Mutating a nanobody against a NifU-like protein

The target was a NifU-like protein from unclassified Verrucomicrobiota.

Target sequence: MELDELYQDLILDHFKHPRHRQELSDGEVLVDEENPTCGDHIRLTARVENGRIQDVRYDGKGCAISTASASMMAERLIGMPVAEARKLIGEFIGLIRGEKESAPADFGDLAALEGVKQYPMRVKCATMAWHAAEKALGKLGV

Starting nanobody, numbered sequentially along the chain: DVQLQESGGGLVQAGGSLRLSCAASGSSLSDITTGWWRQAPGKEREFVARIDLFGAIELADSVKGRFTISIDSAENTLALQMNRLKPEDTAVYYCFAKFDRKYWGQGTQVTVSS

This is the structural model for those sequences.
């Protein structure tokens, strides 16, 4: 309960103060994803230079979980080598889907979203932004 | 800022039922932790029930099996259905929400007579 309270406070902080939620970049790869369960929607642009993610921006409509997940995703992926980002995306989605018992030690703030795996109706809220990021990397051919 | 307003309190005989409602503005109740606390005369405010931002429900042991908590997302209202009321349930009931800080309603009186 006390650890869960700290994690929920972190989610609420990202919901109230979403990182990198801003005007999308013209001329960059654009991805559009929707969660039909709750009507959440994300649009995302990304730029990769020299094998590293240089920029991620997103907008859309979201609940607290999808907004916090997108905020954490953008904050974590910017600056990251693409190979490491792909690995992290897979690990995060696997965690939320219940394919892993617990968050890896290096997940930091992402561990706050682990509890979502216990609520199947919220899983797509937590994974939507990460699927958008995965799709963006695919479109960039990296 | 979140604003909370309770309604539905009143006088009821032991064994009876009441339904409390809390209207919220400033945030969607489905996106935050929200719940009910109560305070009897001369006692500290005590936890009754909550729904966290994942939708998980917790009830105080003293009300389990008798009280039900729910959110109406369309109306942005929090409800507390209170059944099989006892004189010990007599208190002012406060709607509570936690977002960037804790928010409280003004309270609604519930009085359960023998």
């Amino acid at each position: 309960m006390e650890l869960d309270e700290l994690y929920q406070d972190l989610i609420l902080d990202h919901f109230k103060h979403p990182r990198h939620r801003q005007e999308l970049s013209d001329g960059e790869v654009l991805v559009d994803e929707e969660n039909p369960t709750c009507g959440d929607h994300i649009r995302l642009t990304a730029r990769v230079e020299n094998g590293r993610i240089q920029d991620v921006r997103y907008d859309g409509k979201g609940c607290a979980i999808s907004t916090a997940s997108a905020s954490m995703m953008a904050e974590r992926l910017i600056g990251m080598p693409v190979a490491e980002a792909r690995k992290l995306i897979g690990e995060f989605i696997g965690l939320i889907r219940g394919e892993k018992e617990s968050a890896p030690a290096d997940f930091g703030d992402l561990a706050a979203l682990e509890g979502v795996k216990q609520y199947p109706m919220r899983v797509k809220c937590a994974t939507m932004a990460w699927h958008a990021a995965e799709k963006a990397l695919g479109k960039l051919g990296v | 800022d979140v604003q909370l307003q309770e309604s539905g309190g009143g006088l009821v005989q032991a064994g009876g039922s009441l339904r409390l409602s809390c209207a919220a503005s400033g945030s969607s109740l489905s996106d935050i932790t929200t719940g009910w606390w109560r305070q009897a005369p001369g006692k500290e405010r005590e936890f009754v029930a909550r729904i966290d931002l994942f939708g998980a429900i917790e009830l105080a042991d003293s009300v389990k099996g008798r009280f039900t908590i729910s959110i109406d997302s369309a109306e942005n209202t929090l409800a507390l259905q209170m059944n099989r009321l006892k004189p010990e349930d007599t208190a002012v009931y406060y709607c509570f929400a936690k977002f960037d800080r804790k928010y409280w309603g003004q309270g609604t009186q519930v009085t359960v007579s023998s």

All structures and binding effects described here were predicted by computation, and none should be taken as an experimental result.

The first step was Leu53→Tyr, and scoring against the target placed it far below the starting design, which served as the first baseline. Leu53, in the binder's CDR2 loop, had rested against the helical target residues Gln8, Ile11 and Leu12, while its backbone formed a hydrogen bond with the target's Arg122. The tyrosine variant could not be placed reliably on the target, so there were no new contacts to compare. A plausible reading was that the site suited a compact, branched side chain and had little room for a long, rigid ring.

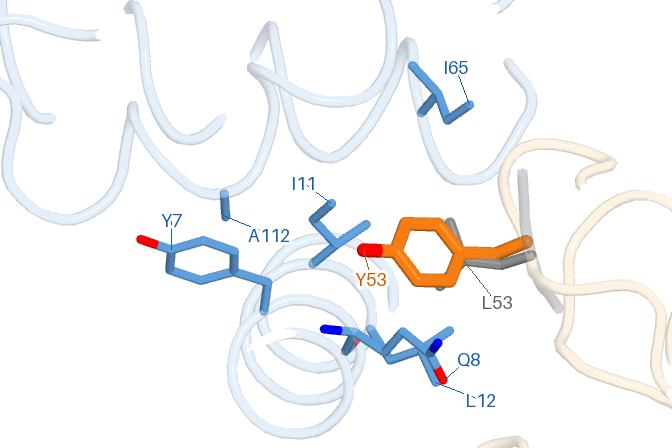
Leu53→Tyr among target residues Gln8, Ile11, Leu12 and Ile65, with the old side chain in gray, the new one in orange and the target's residues in blue. The close-ups each come from a single predicted structure, whose polar contacts are dashed; the text follows the consensus of the predictions, so the two can differ.

The next step was Arg50→Tyr. In silico, the variant's affinity declined sharply relative to the baseline. Arg50, also in the binder's CDR2, had made no consistent contact with the target, and the variant had no dependable binding position, so the contacts did not explain the loss. A residue can matter without touching its partner, for example by supporting the neighboring loop, though that remained a guess here.

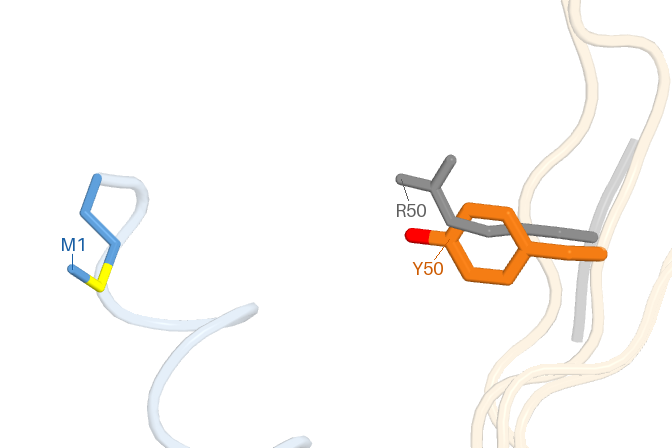
Arg50→Tyr, shown with the target's Met1.

In the Asp52→Glu/Leu53→Asn variant, predicted recognition of the target was much poorer. The binder's Asp52 had lain against the target's Gln8 and formed a hydrogen bond with it, next to the nonpolar contacts of Leu53. After the mutations, the arrangement of the complex was uncertain. Glutamate kept the charge but carried it one carbon farther out, which could have spoiled the hydrogen bond. Asparagine was close to leucine in size but offered a polar amide to the greasy target residues Ile11 and Leu12. Either mutation, or both, could have been responsible.

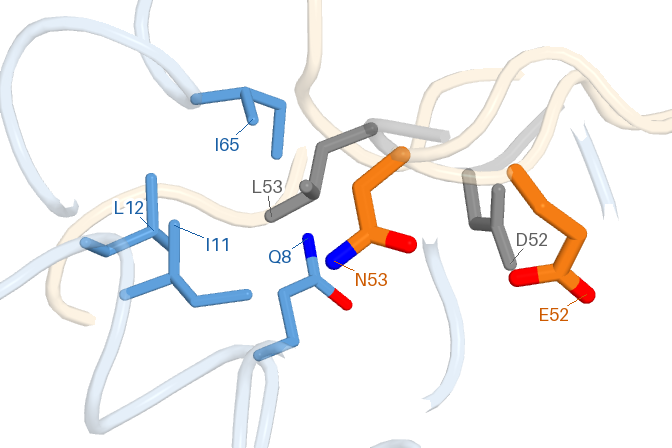
Asp52→Glu/Leu53→Asn beside target residues Gln8, Ile11, Leu12 and Ile65.

Taken alone, Leu53→Phe was predicted to bind the target far less tightly than the baseline. The leucine's fit against the target's Gln8, Ile11 and Leu12 again gave way to a complex that could not be modelled with confidence. Phenylalanine lacks the hydroxyl of tyrosine, so that group alone was unlikely to explain the earlier loss. Together, the variants at this position suggested that being hydrophobic was not enough, and that the size and shape of leucine mattered too.

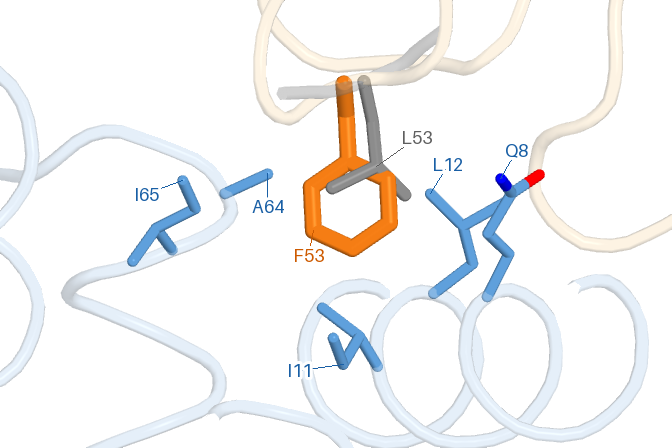
Leu53→Phe with target residues Gln8, Ile11, Leu12, Ala64 and Ile65.

Under Arg50→Met/Phe99→Leu, the modelled interface became weaker. Phe99, in the binder's CDR3 loop, had covered the target's Leu12, Phe15 and Lys16, whereas Arg50 had no regular partner on the target. No trustworthy placement emerged for the variant. Leucine might have covered less of that helical surface than the ring did, but Arg50 had already proved sensitive to replacement, so this step could not show that position 99 needed an aromatic residue.

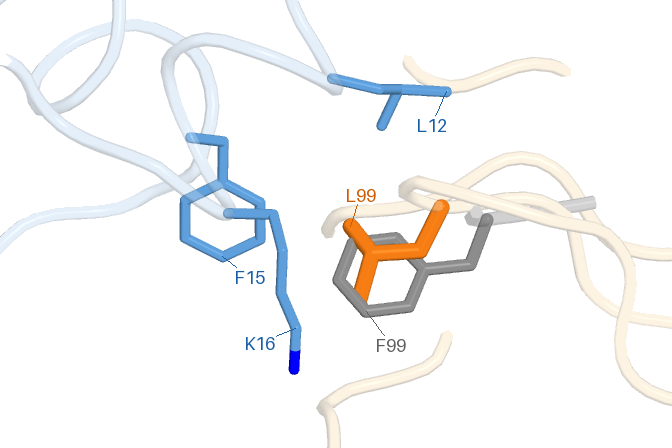
Phe99→Leu, one mutation of the pair, with target residues Leu12, Phe15 and Lys16.

Scoring of Phe54→Lys placed it far below the baseline. The ring of Phe54, in the binder's CDR2, had nestled among the target's Gln8, Ile11, Ile65, Val116 and Tyr119, bridging parts of the chain that are distant in sequence. Where the lysine variant would sit was unclear. Burying a charge among mostly nonpolar side chains is costly because it must give up its surrounding water, and a thin, flexible chain would probably have filled the space poorly as well.

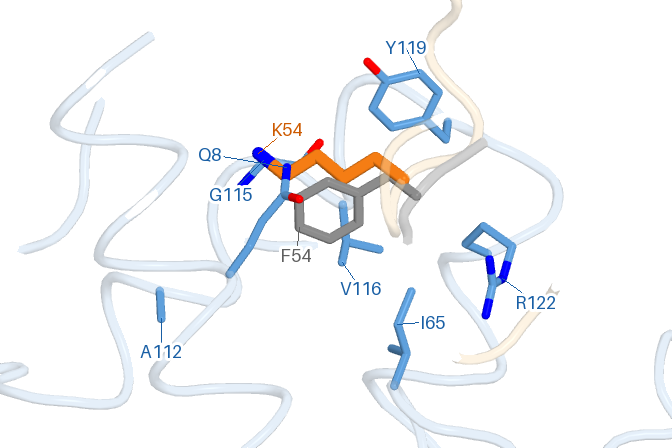
Phe54→Lys, laid onto the earlier design's pose, with target residues including Ile65, Val116, Tyr119 and Arg122.

With Asp100→Lys, affinity in silico fell steeply from the baseline. Asp100, in the binder's CDR3, had leaned on the target's Lys16 and formed a salt bridge with it. The variant yielded no convincing complex. Reversing the charge would have replaced an attraction with a repulsion between lysines, which was the simplest explanation, although it did not establish how much the salt bridge itself was worth.

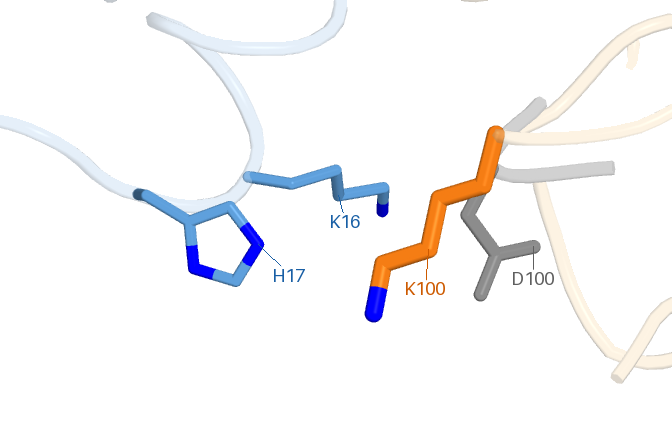
Asp100→Lys near the target's Lys16 and His17.

In the Phe54→Pro variant, computed recognition of the target was poorer. The phenylalanine's contacts with the target's Ile11, Ile65, Val116 and their neighbors had no identifiable replacement, since the binding position was uncertain. Proline is nonpolar, but its small ring folds back onto the backbone and restricts the shape of a loop. Like lysine, it probably could not supply the broad hydrophobic surface of the original residue.

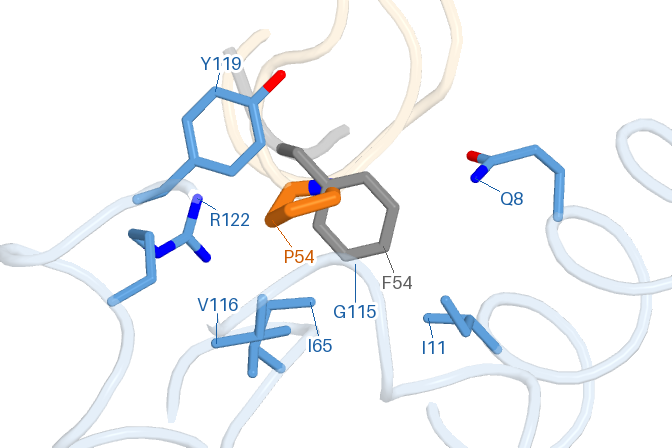
Phe54→Pro with target residues including Ile11, Ile65, Val116 and Tyr119.

Taken together, Asp31→Tyr/Lys98→Pro gave a variant expected to bind much less tightly than the baseline. Asp31, in the binder's CDR1 loop, had touched the target's Phe15 and Ala64 and formed a hydrogen bond with the backbone of Ala64. Lys98, in CDR3, had made salt bridges with the target's Glu5 and Asp9. The variant found no reliable position on the target. Tyrosine might have been too bulky for the aspartate's place, and proline removed the positive charge while constraining CDR3, but their effects could not be separated.

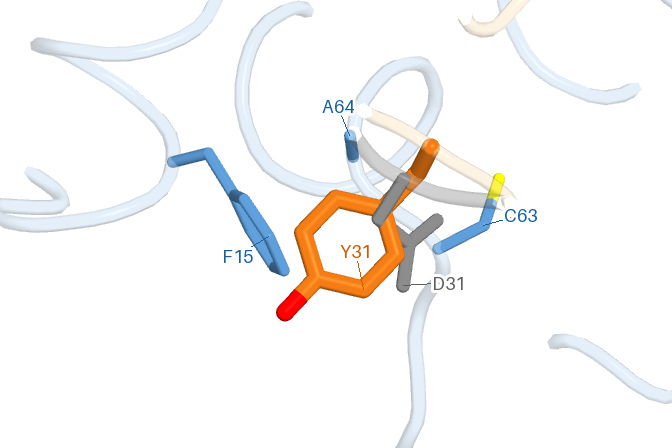
Asp31→Tyr, one mutation of the pair, laid onto the earlier design's pose beside target residues Phe15, Cys63 and Ala64.

Under Ile32→Ala, the predicted interface became stronger, and this variant became the baseline. Position 32, in the binder's CDR1, only grazed the target's Leu12 both before and after, so the differences lay elsewhere. The backbone of the binder's Leu53 gained a hydrogen bond to the target's Gln8, while the binder's Thr33 and Asp52 lost theirs to that residue, and Phe99 lost contact with the target's Phe15. The smaller side chain might have let the loops settle differently, but the contacts alone did not make clear why this exchange was favorable.

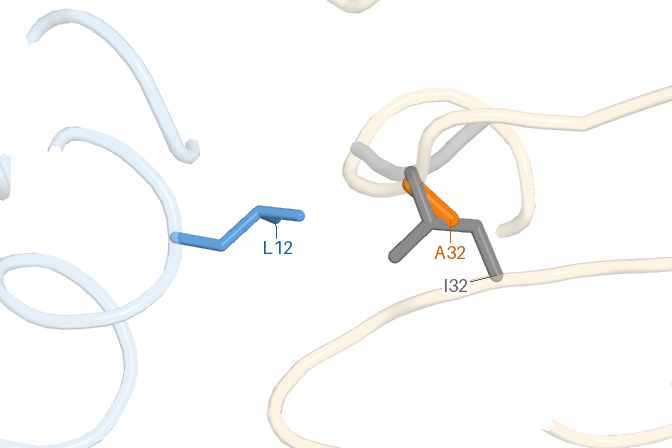
Ile32→Ala next to the target's Leu12.

Scoring of Phe54→Gln/Asp100→Ser placed it far below the new baseline. In that baseline, the binder's Phe54 sat against the target's Ile11, Ile65, Gly115, Val116 and Tyr119, and Asp100 still touched the target's Lys16. The variant's placement could not be settled. A polar glutamine in the hydrophobic site would fit the pattern of the earlier losses at position 54, but serine also removed a negative charge near Lys16, so neither mutation could be blamed alone.

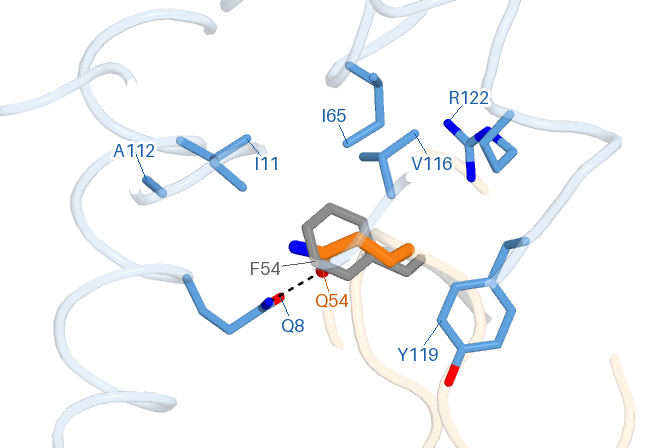
Phe54→Gln, one mutation of the pair, with target residues including Ile11, Ile65, Val116 and Tyr119.

For Phe54→Leu, in silico affinity declined relative to the baseline. This time the new contacts could be read. Leucine kept those with the target's Ile65, Gly115, Val116 and Tyr119, but lost Ile11 and picked up Leu3. The hydrogen bond to the target's Gln8 also moved from the backbone of the binder's Leu53 back to Thr33. A branched hydrophobic residue could apparently occupy the site, yet the larger, flat ring seemed to span it better, in keeping with every other replacement at this position.

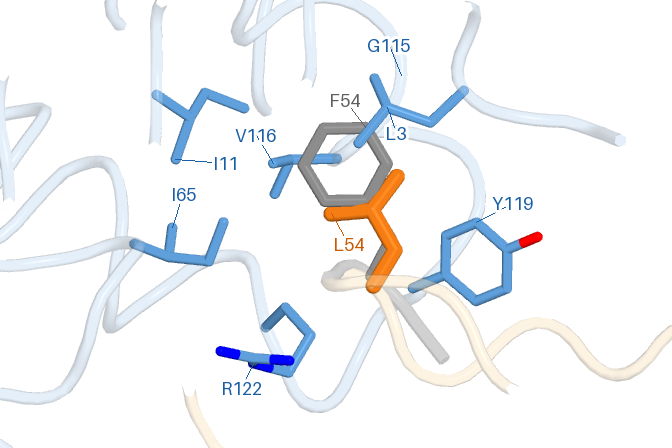
Phe54→Leu among target residues including Leu3, Ile11, Ile65, Val116 and Tyr119.

In the Thr33→Ile variant, predicted recognition of the target was much better, and the mutation joined Ile32→Ala in the baseline. Thr33, in the binder's CDR1, had been only in marginal contact with the target's Gln8 and Leu12, whereas isoleucine fitted firmly against both. Both residues branch at the first side-chain carbon, but isoleucine carries an ethyl group in place of the hydroxyl. Since that hydroxyl had already lost its hydrogen bond to Gln8, there was probably little to give up and useful nonpolar contact to gain.

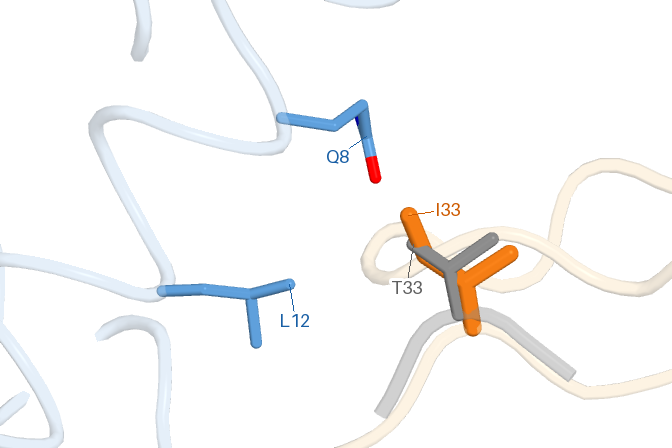
Thr33→Ile beside the target's Gln8 and Leu12.

Taken as a pair, Ala56→Gly/Phe99→Ile was predicted to bind more tightly than the baseline, and both mutations were carried forward. Position 56, in the binder's CDR2, brushed the target's Tyr119 before and after, and position 99 stayed against the target's Lys16. The contacts therefore offered no explanation, and neither mutation could be credited separately. Glycine might have eased the turn of the loop, or isoleucine might have suited the hydrocarbon stem of Lys16. In this background, at least, position 99 did not need a ring.

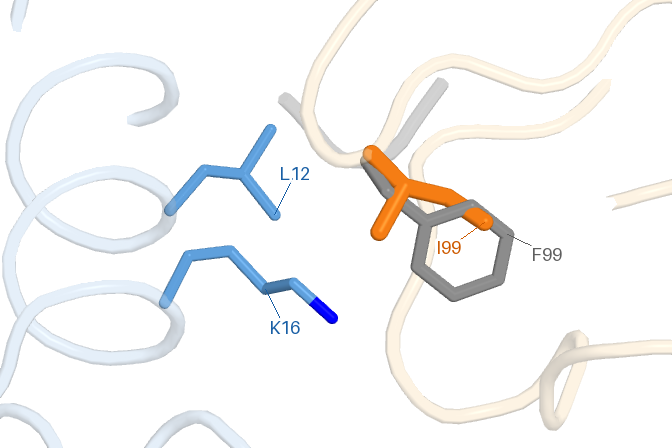
Phe99→Ile, one mutation of the pair, with the target's Leu12 and Lys16.

Under Ser30→Ile, the modelled interface became neither appreciably stronger nor weaker, and the baseline kept its serine. Neither side chain at this position in the binder's CDR1 made lasting contact with the target. The contrast with position 33 suggested that an added hydrophobic group helped when it had a target surface within reach.

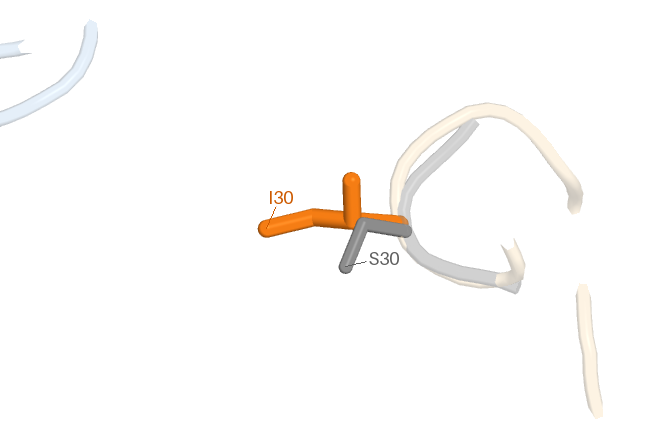
Ser30→Ile, with no target residue close enough to be drawn.

The best design overall carried Ile32→Ala/Thr33→Ile/Ala56→Gly/Phe99→Ile. It was predicted to bind far better than the starting nanobody, and its interface was modelled with confidence.

Final sequence: DVQLQESGGGLVQAGGSLRLSCAASGSSLSDAITGWWRQAPGKEREFVARIDLFGGIELADSVKGRFTISIDSAENTLALQMNRLKPEDTAVYYCFAKIDRKYWGQGTQVTVSS

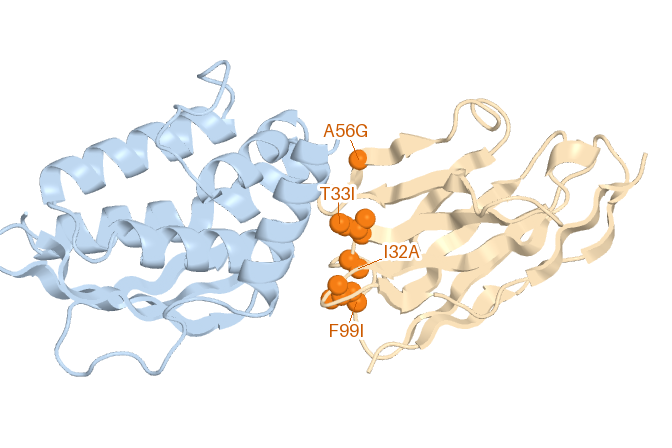
The whole final complex, with the target in pale blue, the binder in pale orange and the side chains that differ from the start as orange spheres.

The predictions favored a binder that met this target's largely helical surface with closely fitted hydrophobic side chains. Phenylalanine was preferred at binder position 54, against the target's Ile11, Ile65, Gly115, Val116 and Tyr119. Leucine was preferred at 53, against the target's Gln8, Ile11 and Leu12, with its backbone forming hydrogen bonds to Gln8 and Arg122. Isoleucine at 33 added contact with Gln8 and Leu12, and a small residue was favored beside it at 32. Glycine at 56 and isoleucine at 99, the latter against the target's Lys16, were supported only as a pair.

Around this core, the best design retained Asp31 against the target's Phe15, Cys63 and Ala64, Asp52 against Gln8, and Lys98 in a salt bridge with Asp9, although none of these binder residues was tested alone. The predictions argued against aromatic rings at 53, against charged, polar or smaller residues at 54, and against a positive charge at 100 near the target's Lys16. They also favored leaving the binder's Arg50 in place, despite its lack of a regular contact with the target.